The target is the bacterial small ribosomal subunit protein bS16.

Target sequence: MERIRLQRFGRCHQPFYAIVVANKKSKRDGKCIERLGYYNPFAAGSEKTINLNIERYQYWFEKGAQPSDKAKYLFKLAKKTLRTENESQ

Starting binder sequence: DNYENEPASEAELRAVIRLGGNILKEYLDKLSDEQFKLIVSILEYMKQHPKKVTKKRLKIYREIFERIRKEVENQ

Structure prediction before any mutation:
């Protein structure tokens, strides 16, 4: 059963969190099926804080992948950020 | 004259953002969903509206982050 969860990004002290689809059996920084985006808590200035492929997230959710509550919250944040950018235009 | 109502400096903001980010980095699996949401909401507000964050408000954010860190360190 697939899950949508956060995973630390990179091998060093990288501050980014990948939002990934992974098999339930893959617990660590093992293989993920697909990377949906990232969340950078340290983003500053013009750096993007969140970048999430909304369509791919929804695709996996509809296929039965279970998002963690933290992933769900970041999905809502990404949608809010995208909507705000569209309204500014 | 009212120093606490002054906008926080960029350096002050970055320090508190770094504090919140480090809590997320180190304690992701130990944070409750409510603690996670609170940290993320504060971080994103500071990033989106840095000029609206006063020194008084920033002090409150730091205290919230420090409280959460203490709560998860005792788990």

Plausible as they may look, all the structures and binding effects here are computed predictions, not measurements.

## Mutant 1: K37L and E44K

Would the binder with K37L and E44K be a stronger or a weaker candidate than the starting design?

Prediction: Far weaker, it seems. In the starting design, binder K37 lies against target Y73, while binder E44 hydrogen-bonds to target Y39 and T49 and touches L77. The mutant cannot be placed reliably on the target. Reversing the charge at position 44 may be the trouble, but the mutations are not tested separately. The starting design remains the working design.

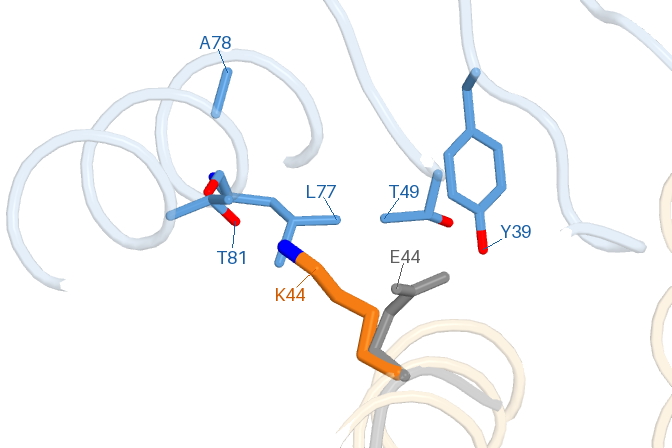
E44K laid onto the earlier pose near target Y39, T49 and L77, with the old side chain gray, the new one orange and target residues blue. Each close-up shows one of several predicted models, with close polar atoms joined by dashes; a bond that most other predictions lack is treated as absent in the text.

## Mutant 2: D33E and F36L

Can the mutant with D33E and F36L out-bind the working design?

Prediction: No, it falls far short. Binder D33 forms a salt bridge with target K70, and binder F36 nestles among target L6, K70, Y73 and L74. No dependable binding arrangement emerges for the mutant. Leucine may fill this largely hydrophobic pocket less well than a phenyl ring, though D33E could also contribute.

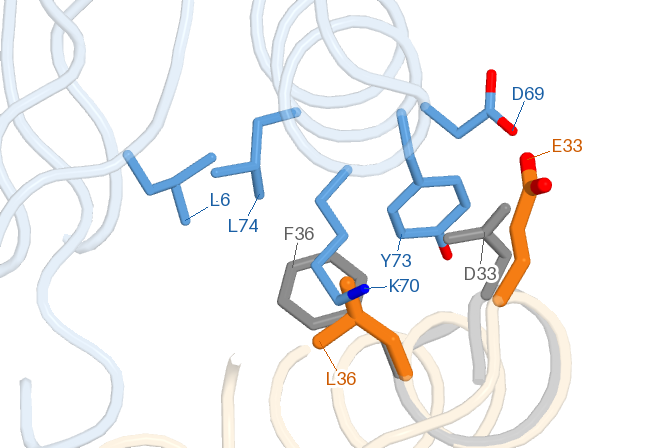
F36L and D33E laid onto the earlier pose, with target L6, D69, K70, Y73 and L74.

## Mutant 3: L31Q and F36D

True or false: with L31Q and F36D, the binder no longer binds as well as the working design.

Prediction: True, it binds much less well. Binder L31, in a loop, makes a backbone hydrogen bond to target K70, which glutamine could in principle keep. F36D, however, would put a short, charged side chain beside target L6 and L74. The cost of burying that charge may explain why the mutant finds no convincing fit.

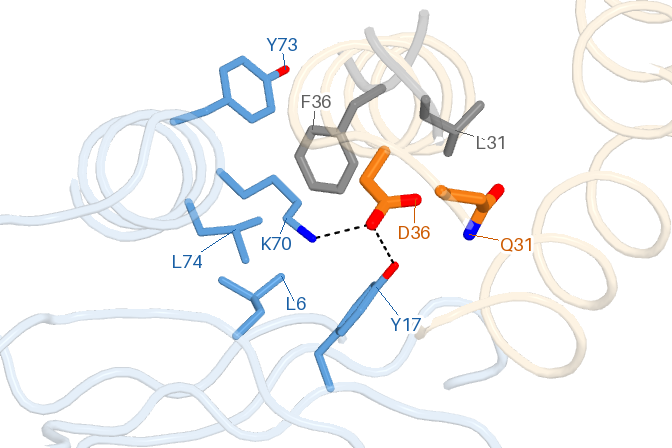
F36D and L31Q with target L6, Y17, K70, Y73 and L74.

## Mutant 4: I17E and K47L

Do I17E and K47L strengthen or weaken the complex?

Prediction: They weaken it greatly. Binder I17, in helix 1, only grazes target P41 and F42. Binder K47, in helix 2, hydrogen-bonds to target T49 and the backbone of N40 and P41. A leucine side chain cannot make these bonds, which may be why the mutant's placement is uncertain, although the new charge at position 17 could matter too.

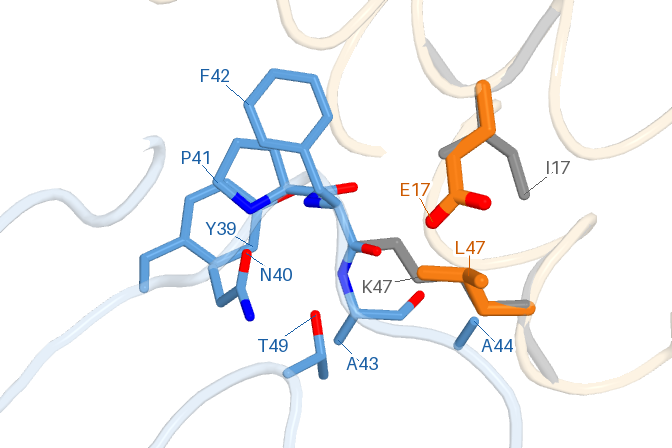
K47L and I17E laid onto the earlier pose, near target N40, P41, F42 and T49.

## Mutant 5: L31Q and E44M

Is there any binding penalty from L31Q and E44M?

Prediction: None to speak of, and no bonus either. Binder Q31 keeps the backbone bond to target K70, which points to F36D as the likelier problem in mutant 3. Binder M44 still touches target T49 but gives up the glutamate's hydrogen bonds and its contact with L77. Binder K47 gains a bond to the backbone of target A43, perhaps compensating. Neither mutation is kept.

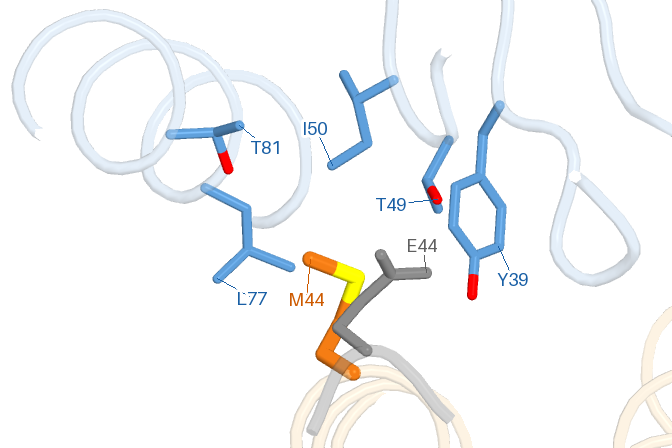
E44M with target Y39, T49 and L77.

## Mutant 6: K25Q and L43Q

Compare the mutant carrying K25Q and L43Q with the working design: which binds more tightly?

Prediction: Neither; they look equivalent. Binder Q25 retains the backbone hydrogen bond to target Y17 and adds contact with F42. Binder Q43 bonds to the backbone of target P41, which leucine hardly reaches, but binder E44 loses its bond to target Y39. The gains and loss may cancel, and the working design stays.

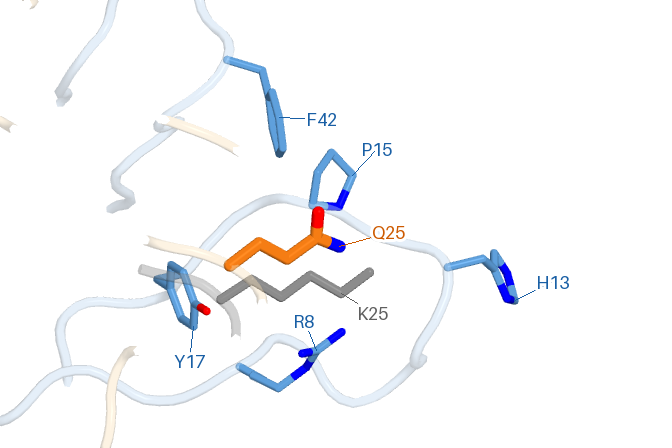
K25Q with target R8, P15, Y17 and F42.

## Mutant 7: L28I and E44Y

Would L28I and E44Y make a stronger or a weaker candidate?

Prediction: Neither; it seems equivalent. Binder L28 touches target L6, Y17 and K70, whereas I28 keeps only Y17. Binder Y44 trades target Y39 and T49 for contact with K80 and a hydrogen bond to T81, while staying against L77. Position 44 thus appears able to do without its original hydrogen bonds. Neither mutation is carried forward.

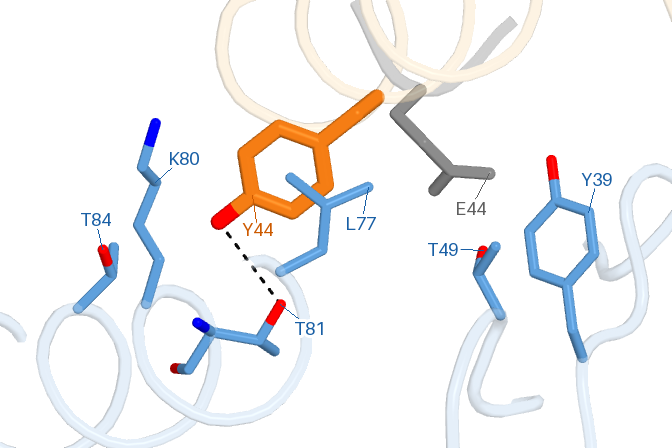
E44Y with target Y39, T49, L77, K80 and T81.

## Mutant 8: R18H, D33A and K47R

Can a binder with R18H, D33A and K47R out-bind the working design?

Prediction: Yes, it can. Binder H18 rests against target F42, which the arginine only brushes. D33A sacrifices the salt bridge to target K70 but removes a negative charge beside target D69. Binder R47 hydrogen-bonds to the backbone of target P41 and A43, rather than N40 and P41, and touches T49 without bonding to it. Closer packing, less repulsion or arginine's extra hydrogen-bond donors could each help. All three mutations enter the working design.

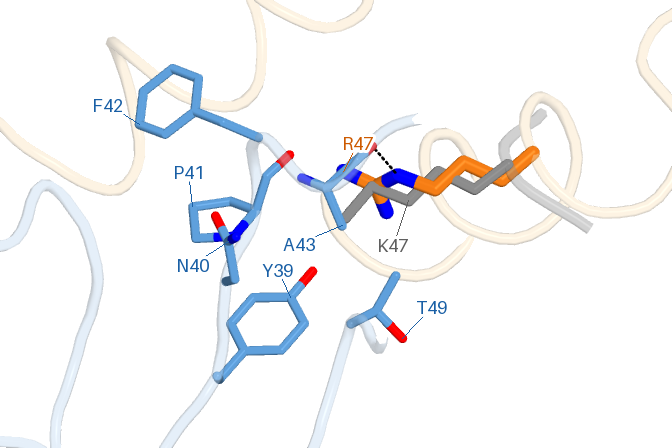
K47R with target N40, P41, A43 and T49.

## Mutant 9: K25M

True or false: with K25M, the binder no longer binds as well as the working design.

Prediction: False; it binds better now. Binder K25 offers a backbone hydrogen bond to target Y17. M25 instead settles against target P15, F16, Y17, P41 and F42. This single mutation earns the credit, probably because a flexible, nonpolar side chain suits a patch of prolines and aromatic residues. K25M is kept.

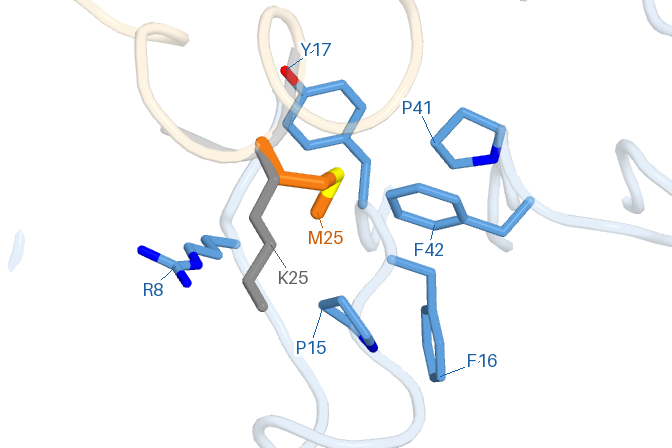
K25M among target P15, F16, Y17, P41 and F42.

## Mutant 10: N22L, M25F and S32A

Do N22L, M25F and S32A strengthen or weaken the complex?

Prediction: They weaken it. Binder F25 touches target R8 and P15 and makes a backbone bond to Y17, but lacks methionine's close fit against F16, Y17, P41 and F42. Binder L22 has less contact with target F42 than N22 does, and binder position 32 stays marginal. The rigid ring may suit the patch poorly, though its effect is not isolated.

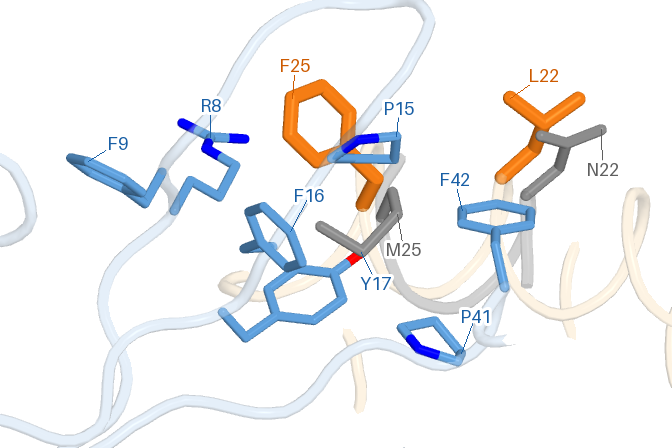
M25F and N22L with target R8, P15, F16, Y17, P41 and F42.

## Mutant 11: L24I and L28D

Is there any binding penalty from L24I and L28D?

Prediction: None; they bring a bonus. Binder D28 gives up leucine's contact with target L6 but forms salt bridges with target R8 and R28 and a hydrogen bond to Y17. Binder I24 stays against target Y17 while losing P41, and binder M25 gains contact with target R8. Pairing an acid with the arginines is a plausible source of the gain. Both mutations join the working design.

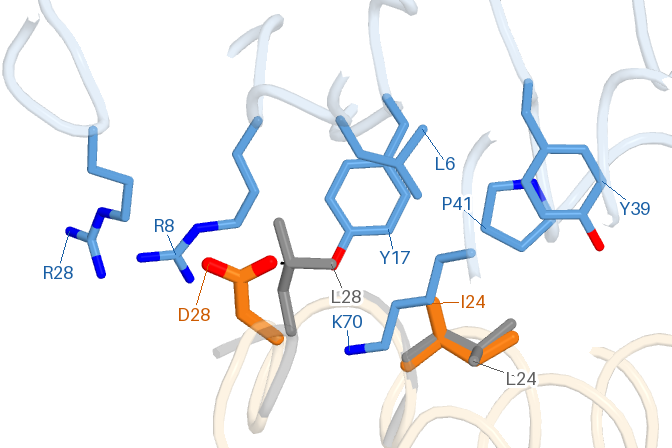
L28D and L24I with target L6, R8, Y17, R28 and P41.

## Mutant 12: D29F

Which binds more tightly, the D29F mutant or the working design?

Prediction: The working design, by a wide margin. Binder D29 sits just within reach of target R28 and K70, and F29 only skims target K27 and R28. The binder shifts, and its D28 no longer lies snugly against target R8. These contacts alone hardly explain so large a loss; the negative charge may help hold the loop beside this basic surface.

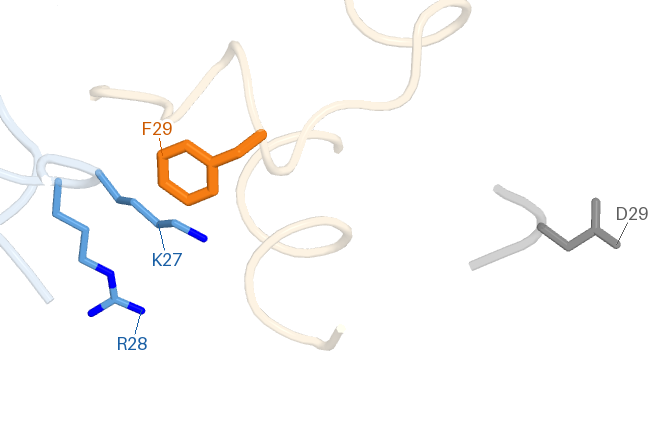
D29F near target K27 and R28, with the old binder laid onto the new pose.

## Mutant 13: H18Y and L43Q

Would H18Y and L43Q give a stronger or a weaker candidate?

Prediction: Weaker, it seems. Binder Y18 keeps the contact with target F42, and binder Q43 again bonds to the backbone of target P41. Farther away, binder D28 swaps its salt bridge with target R8 for one with K70, and binder E44 loses touch with target T49. Losing the R8 pairing may matter, but neither mutation can be singled out.

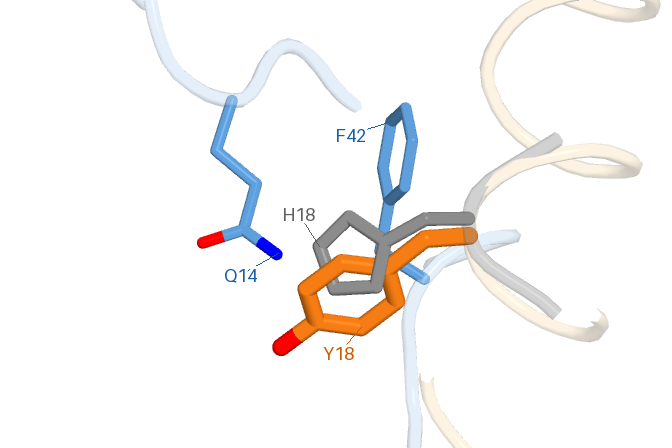
H18Y beside target Q14 and F42.

## Mutant 14: D29Q and F36M

Can the mutant with D29Q and F36M out-bind the working design?

Prediction: No, it falls short. Binder M36 touches target L6, K70 and L74, as phenylalanine does, and binder Q29 leans against target R28. However, the salt bridge from binder D28 to target R8 disappears again. As with D29F, removing the loop's charge may hurt, or methionine may be an imperfect substitute for the ring.

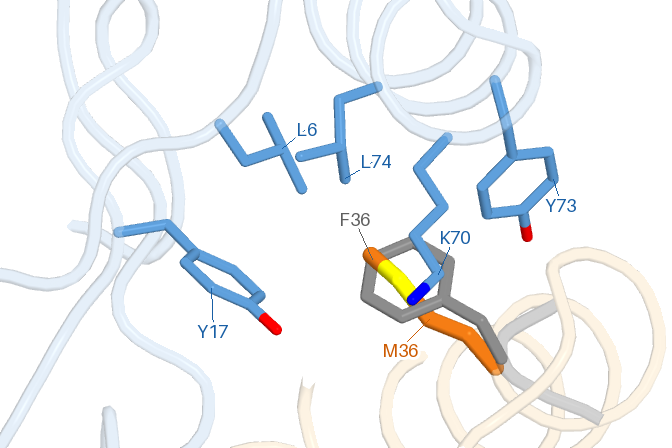
F36M among target L6, K70, Y73 and L74.

## Mutant 15: N22R and E63R

True or false: with N22R and E63R, the binder no longer binds as well as the working design.

Prediction: False; it binds better now. Binder R22 touches target F42, as N22 does, and binder position 63, in helix 3, has no lasting target contact before or after. Binder E44 loses its contact with target T49. The contacts do not explain the gain. Both mutations are carried forward.

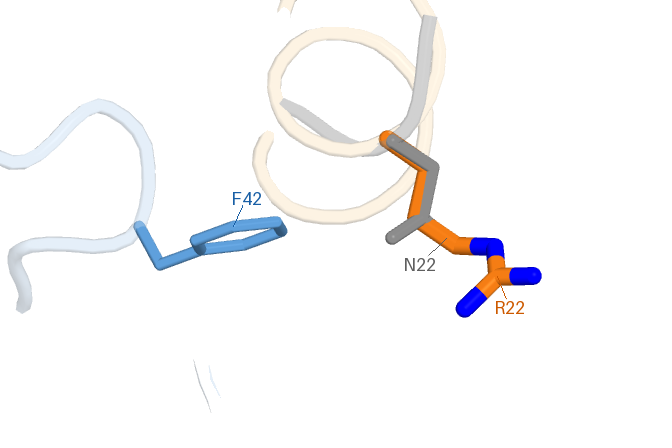
N22R beside target F42.

## Mutant 16: K37E and S41A

Do K37E and S41A strengthen or weaken the complex?

Prediction: They do neither. Binder E37 lies against target Y73 just as lysine does, and binder position 41 remains at the fringe of that ring. The contact at position 37 probably depends more on the side chain's carbon stem than on its charge. The working design is unchanged.

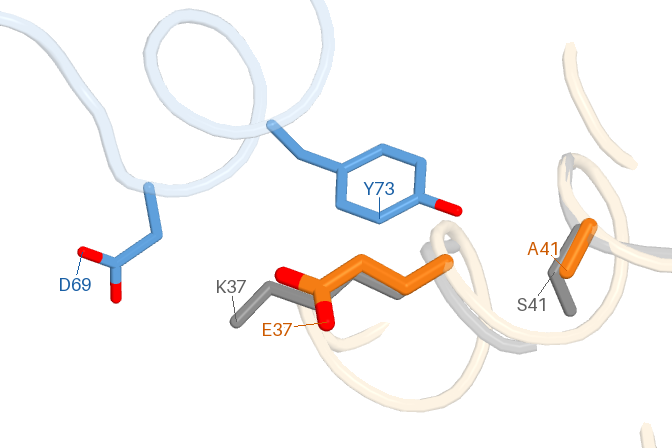
K37E and S41A near target D69 and Y73.

## What the predictions favor

The best design overall is mutant 15, predicted to bind far better than the start. It carries R18H, N22R, L24I, K25M, L28D, D33A, K47R and E63R.

Final sequence: DNYENEPASEAELRAVIHLGGRIIMEYDDKLSAEQFKLIVSILEYMRQHPKKVTKKRLKIYRRIFERIRKEVENQ

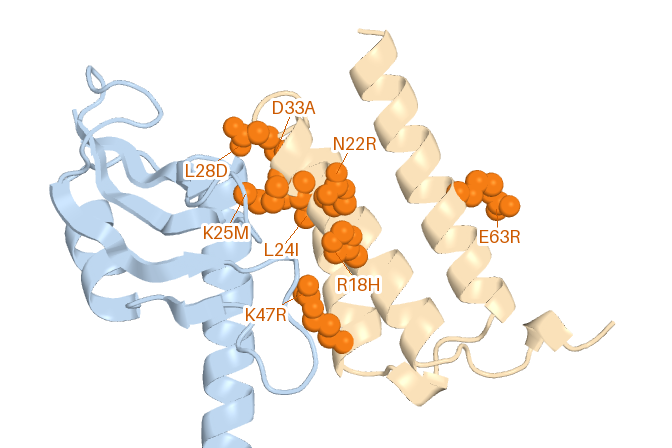
The final complex, with the target pale blue, the binder pale orange and side chains that differ from the start as orange spheres.

The predictions favor hydrophobic anchors on either side of an acidic loop. In helix 1, flexible binder M25 covers the target patch around P15, Y17 and F42, flanked by binder H18, R22 and I24. In helix 2, binder F36 sits against target L6, K70 and L74, and binder V40 meets target Y39 and Y73. Between the helices, binder D28 pairs with target R8 and R28, and in the final model binder D29 also pairs with target R28. Binder position 47 appears to want a long hydrogen-bond donor for the target backbone near P41.

Binder positions 37 and 44 tolerate some variety, though K37L with E44K fares badly. The predictions argue against removing the acid at position 29 and, less certainly because other mutations come with them, against replacing F36, putting a rigid ring at 25 or making 47 nonpolar.